# An antibody Fv against a Burkholderiales peroxiredoxin

The target, a peroxiredoxin from Burkholderiales or possibly one domain of it: MVTATRLGKPYCVEIGNGRSVVRSDTHKDGQGGDAGMRPHELLESALAACVCMSIDLAARRAGVTLPACTADVAVDRLDHETGFDIALRFAAPLSHAQQTLVRDAVQASPVARTLGKPIRVRPATIVSG

The starting Fv: VH: QVQLQESGPGLVKPSETLSLTCTVSGFSVGSAFLHWVRQAPGKGLEWLGVILSSGRTEYNTPFTSRLTISVDTSKNQFSLKLSSVTAADTAVYYCARFRQSSGFHWGQGTLVTVSS VL: EIVLTQSPDFQSVTPKEKVTITCRASQSVFNYLHWYQQKPDQSPKLLIKHATTLVSGIPSRFSGSGSGTDFTLTINSLEAEDAATYYCQQSNLFPFTFGQGTKLEIK

The site has a strand face, where Ala74 and Ala87 lie among Asp72, Asp76, Asp85 and Arg89, and a helix presenting His96, Gln99, Thr100 and Arg103. Target residues carry no prefix, while H: and L: mark the antibody's heavy and light chains, each numbered sequentially.

At the start, H:Phe33 and H:Leu52 rest on the strands, and heavy-chain arginines pair with the aspartates. The light chain meets the helix through L:Phe30, L:Tyr32, L:Asn92 and L:Leu93. Every structure here, like every gain, loss or tie, is computed rather than measured.

## CDR-L1 and the heavy chain's seat on the strands

The first design, L:Asn31→Asp, is predicted to bind far more weakly than the starting Fv. This CDR-L1 asparagine has no lasting contact with the target, so the contacts do not explain why the mutant cannot be placed reliably.

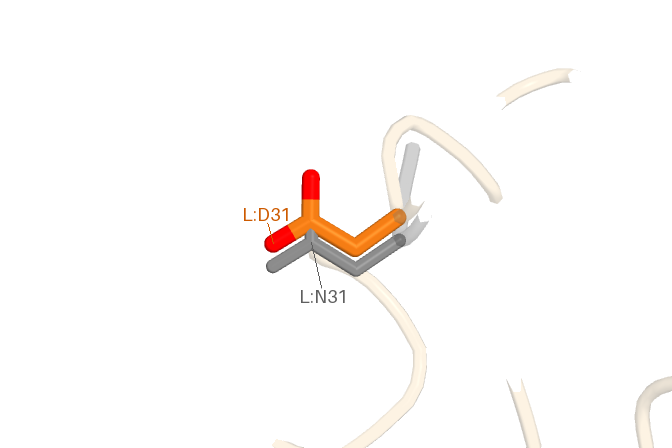
L:Asn31→Asp, with the old side chain gray and the new one orange; target residues, blue in other close-ups, are too distant to appear. Throughout, dashed lines are the polar contacts of just the one model drawn; only those that persist from model to model count as bonds in the text.

H:Phe33→Arg, H:Ser53→Ile and L:Phe30→Gln together weaken predicted binding greatly. In the current lead, H:Phe33 covers Asp72, Ala74 and Asp85 through Ala87, L:Phe30 lies along the helix, and H:Ser53 only grazes the strands. No convincing complex emerges, plausibly because both halves of the interface lose a ring.

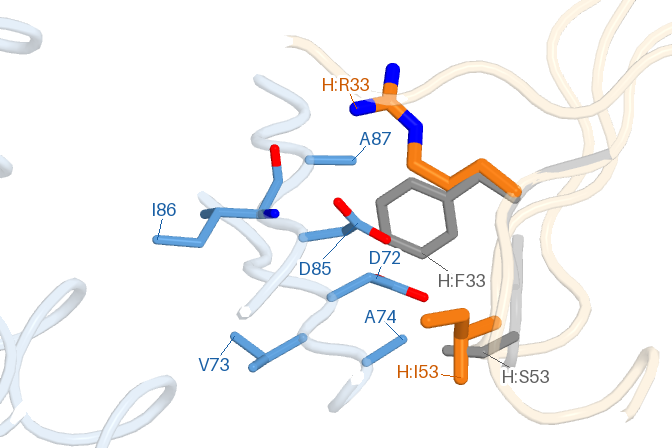
H:Phe33→Arg and H:Ser53→Ile, overlaid on the earlier pose beside Asp72, Ala74, Asp85 and Ala87.

With H:Phe33→Arg, L:Phe30→Tyr and L:Tyr32→Trp, the Fv is again predicted to bind far more weakly, and its placement is uncertain. Arginine might seem suited to the aspartates, but it probably covers the alanines less well than a flat ring does. The loss of L:Tyr32, which hydrogen-bonds to Arg103, could also contribute.

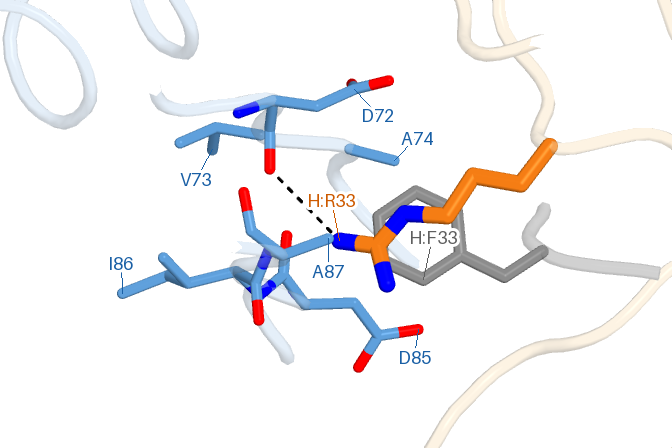
H:Phe33→Arg against Asp72 through Ala74 and Asp85 through Ala87.

H:Ala32→Ile alone brings a large drop in predicted affinity. The alanine just reaches Ala74, so there may be no room for a branched side chain, though there is no dependable mutant structure to check.

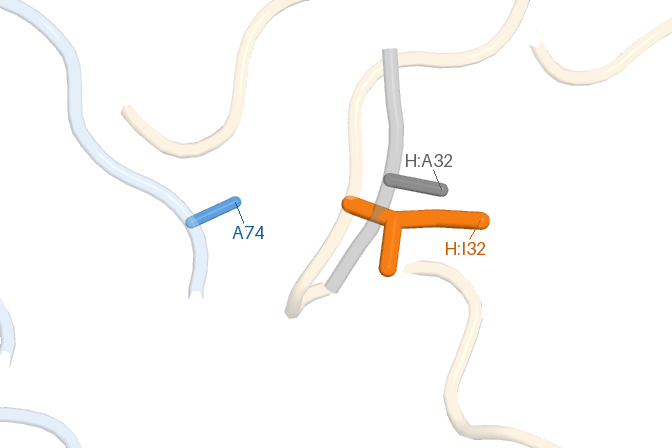
H:Ala32→Ile next to Ala74.

## CDR-H2 and the CDR3 loops

The design combining H:Leu52→Asn, H:Glu58→Ala and L:Phe30→Gln is predicted to bind much more weakly. It gives up the leucine lying on Asp72 and Ala87, the glutamate paired with Arg89, and the ring on the helix. Its binding mode is unresolved, and any of these losses could be responsible.

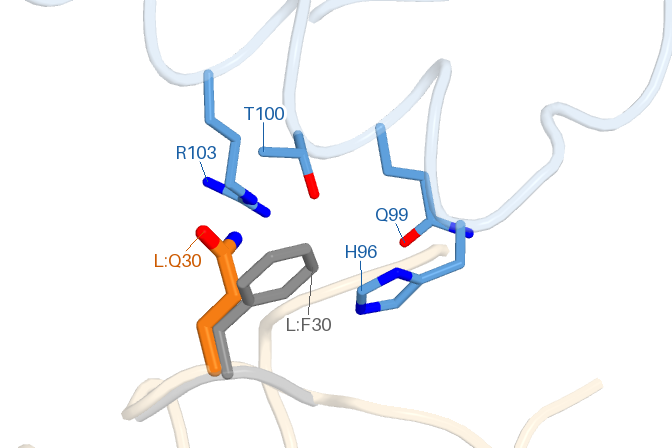
L:Phe30→Gln, superimposed on the earlier pose, with His96, Gln99, Thr100 and Arg103.

H:Ser31→Asn, H:Ser54→Arg and L:Ser91→Gly leave predicted binding about level and are not kept. H:Ser31 and L:Ser91 are peripheral, as are their replacements. H:Arg54 finds no stable partner and forfeits the serine's hydrogen bond to Asp72. In possible compensation, H:Ser53 takes up that bond and H:Phe33 extends onto Val73.

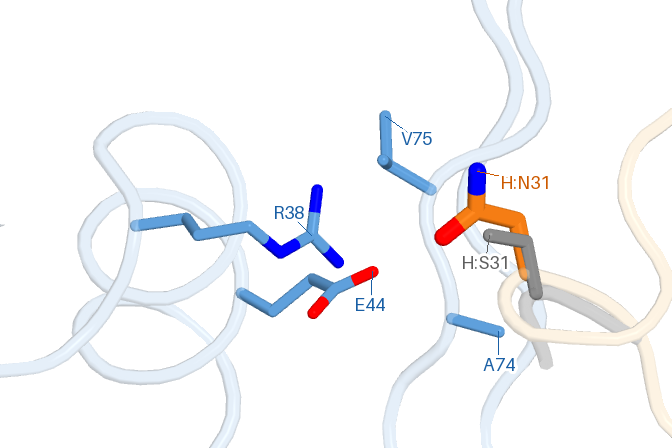
H:Ser31→Asn among Arg38, Glu44, Ala74 and Val75.

Predicted affinity is also essentially unchanged by H:Arg99→Phe, L:Asn92→His and L:Leu93→Asn, so the starting Fv remains the current lead. H:Phe99 trades a salt bridge to Asp76 for packing across Ala74 through Asp76 and Asp85. CDR-L3 keeps a hydrogen bond to Arg103 but mostly lets go of Gln99. As the Fv shifts, H:Gln100 and H:Ser101 bond to Asp85 and Asp76 respectively, while H:Arg97 leaves Asp76. Gains and losses seem to cancel.

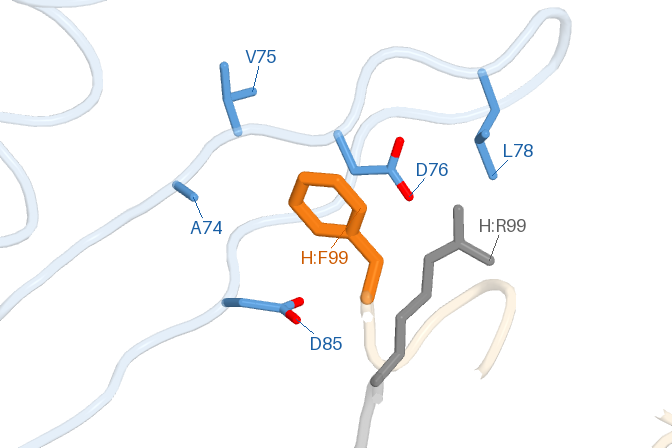
H:Arg99→Phe with Ala74, Val75, Asp76, Leu78 and Asp85.

A design bearing H:Leu52→Asp, H:Arg56→Ser and L:Gln27→Asn is predicted to bind far more weakly. L:Gln27 merely brushes Gln99, whereas the heavy-chain mutations remove a salt bridge to Asp72 and put a carboxylate where leucine touched that aspartate. Repulsion is a reasonable guess, although the mutant has no trustworthy pose.

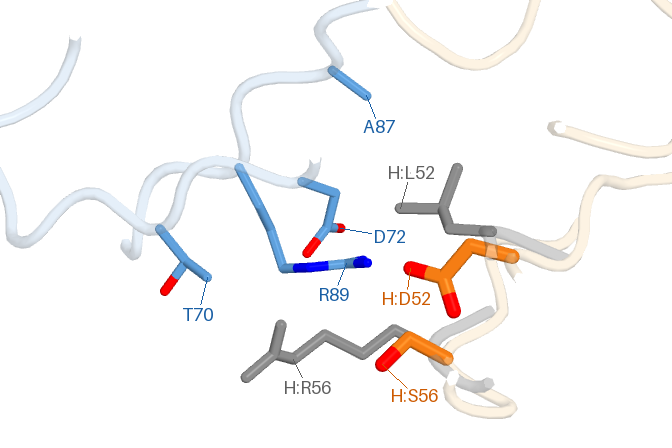
H:Leu52→Asp and H:Arg56→Ser near Thr70, Asp72, Ala87 and Arg89.

## The helix and the Asp76–Asp85 patch

Much weaker binding is predicted for L:Phe30→Gly, L:Asn92→Ser and L:Leu93→Val. All three shorten side chains facing the helix, removing the ring, the amide that bonds to Gln99 and Arg103, and some bulk against Gln99. Too little may remain to position the light chain, and the Fv finds no clear orientation.

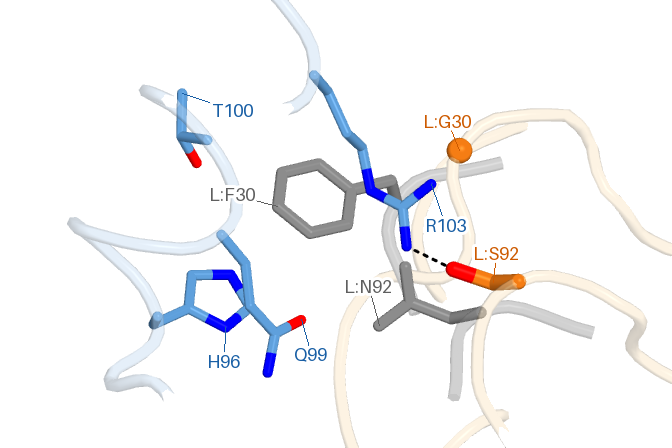
L:Asn92→Ser and L:Phe30→Gly facing His96, Gln99, Thr100 and Arg103.

H:Arg97→Tyr, H:Arg99→Asn and L:Phe30→Asn also cut predicted affinity sharply, leaving the complex ill-defined. Both arginines pair with Asp76 in the current lead, and H:Arg97 reaches Asp85 too. Neutralizing them may be costly, but that cannot be separated from losing the ring on the helix.

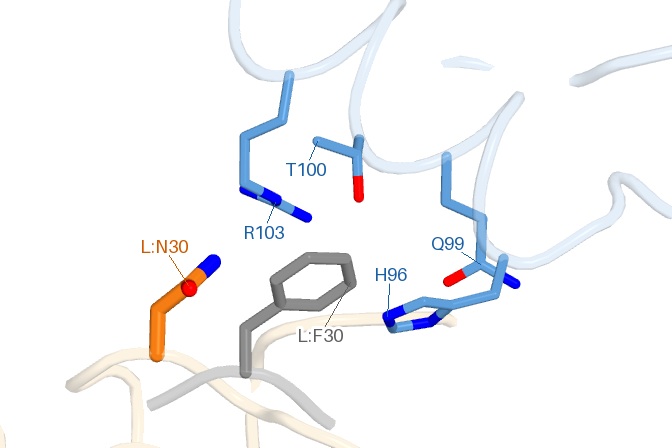
L:Phe30→Asn beside His96, Gln99, Thr100 and Arg103.

## Across the strand face

With H:Leu52→Phe, H:Phe98→Tyr and L:Leu93→Thr, the Fv is predicted to bind more tightly and becomes the current lead. H:Phe52 offers a broader surface to the same Asp72 and Ala87, H:Tyr98 edges up to Asp85, and L:Thr93 eases off Gln99. H:Gln100 now lies against Asp85 with a backbone hydrogen bond, and H:Ser101 bonds to Asp76. Together these changes apparently outweigh the lost contacts of H:Phe33 with Ile86, H:Ser54 with Asp72 and H:Arg97 with Asp76, though no single mutation can take the credit.

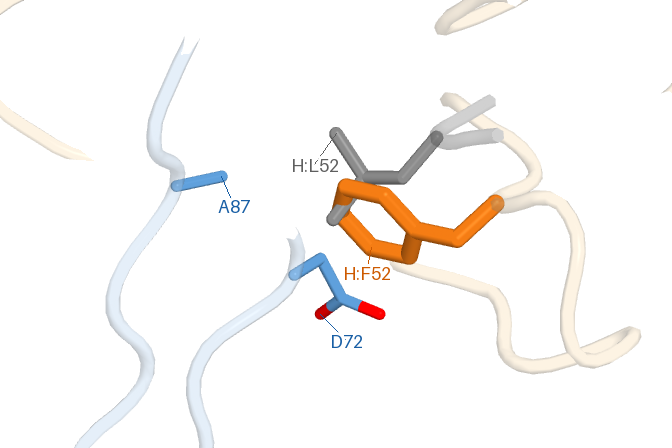
H:Leu52→Phe over Asp72 and Ala87.

Adding H:Arg99→Asn, H:Ser101→His and L:Tyr32→Trp gives a design predicted to bind more weakly than this new lead. H:Asn99 hydrogen-bonds to Asp76 but cannot pair charges with it, and H:His101 leaves Asp76 to lean on Leu78. L:Trp32 still lies against Arg103, without tyrosine's hydrogen bond. H:Ser54 regains Asp72, but the polar contacts look poorer overall.

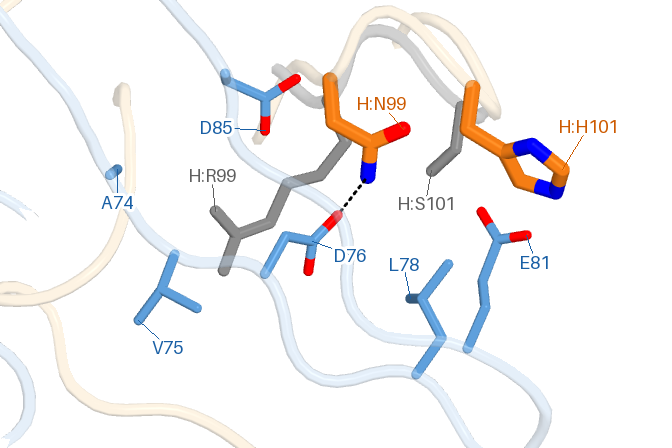
H:Arg99→Asn and H:Ser101→His around Asp76, Leu78, Glu81 and Asp85.

H:Phe52→Leu, H:Gln100→Asn and L:Thr93→Leu make predicted binding far weaker than the current lead's. The leucines resume their original contacts, as do H:Ser54 with Asp72 and H:Arg97 with Asp76. However, the shorter H:Asn100 scarcely reaches Asp85, and H:Ser101 releases Asp76, which suggests that the newer CDR-H3 arrangement matters.

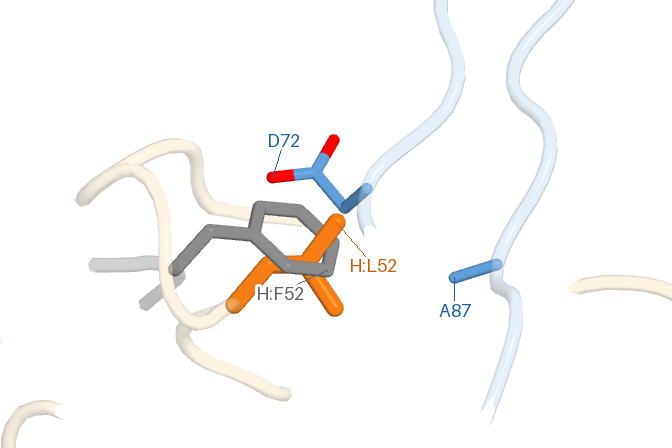
H:Phe52→Leu with Asp72 and Ala87.

## CDR-H2 between Asp72 and Arg89

The single mutant H:Ser54→Asp is predicted to bind more tightly and is carried forward. The serine only skims Asp72 in the preceding lead; the aspartate sits near that like charge but forms a salt bridge with Arg89. H:Phe52 moves from Ala87 to Arg89, and H:Arg56 loses Thr70 and its salt bridge to Asp72. Engaging Arg89 seems worth those costs.

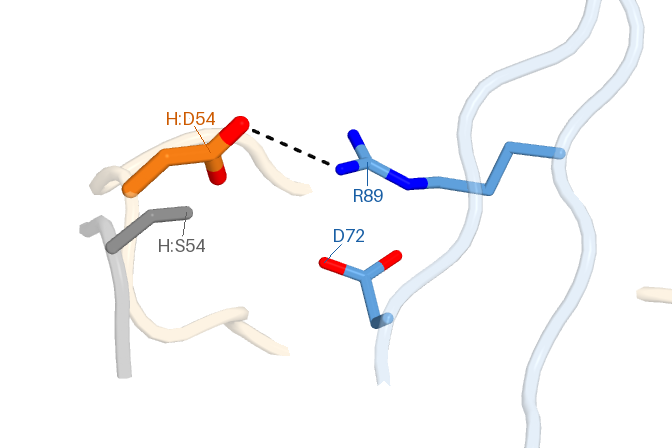
H:Ser54→Asp with Asp72 and Arg89.

H:Arg56→Gln, H:Thr57→Ala and L:Asn31→Asp tighten predicted binding further, and all are kept. H:Arg56 sits close to Arg89 in the preceding lead, so a neutral glutamine in light contact probably relieves repulsion. Neither of the other positions holds the target before or after. L:Asn31→Asp, so damaging alone in the starting Fv, is accommodated here for reasons the contacts do not reveal.

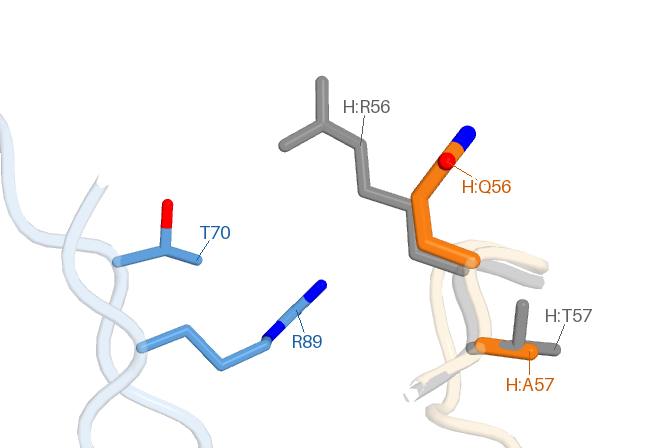
H:Arg56→Gln and H:Thr57→Ala near Thr70 and Arg89.

## The whole interface

This last design is the best overall, with a confidently modelled interface, and is predicted to bind far more tightly than the start. It carries H:Leu52→Phe, H:Ser54→Asp, H:Arg56→Gln, H:Thr57→Ala, H:Phe98→Tyr, L:Asn31→Asp and L:Leu93→Thr.

Its sequence: VH: QVQLQESGPGLVKPSETLSLTCTVSGFSVGSAFLHWVRQAPGKGLEWLGVIFSDGQAEYNTPFTSRLTISVDTSKNQFSLKLSSVTAADTAVYYCARYRQSSGFHWGQGTLVTVSS VL: EIVLTQSPDFQSVTPKEKVTITCRASQSVFDYLHWYQQKPDQSPKLLIKHATTLVSGIPSRFSGSGSGTDFTLTINSLEAEDAATYYCQQSNTFPFTFGQGTKLEIK

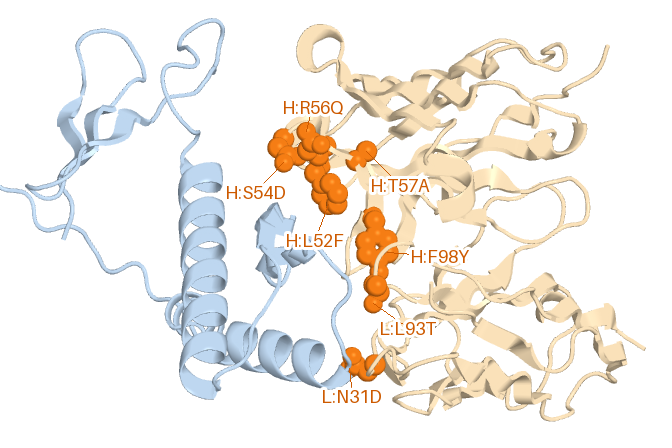
The final complex, with the target pale blue, the Fv pale orange and the side chains that differ from the start as orange spheres.

On the strands, the predictions favor aromatic cover from H:Phe33 over Ala74 and Ala87, L:Phe94 on Ala87, and H:Phe52 against Asp72 and Arg89. Beside Arg89 they favor an acid, H:Asp54, probably with a neutral neighbor such as H:Gln56. The acidic patch suits polar partners: H:Arg99 and H:Ser101 for Asp76, and H:Gln100 for Asp85. On the helix, they favor a ring at L:Phe30, with hydrogen bonds from L:Tyr32 to Arg103 and from L:Asn92 to Gln99 and Arg103.

They disfavor isoleucine's bulk in place of H:Ala32. Less certainly, because these mutations come only in combinations, they argue against arginine replacing H:Phe33, small polar residues replacing H:Phe52, nonaromatic residues replacing L:Phe30, and shortening H:Arg99 or H:Gln100 to asparagine.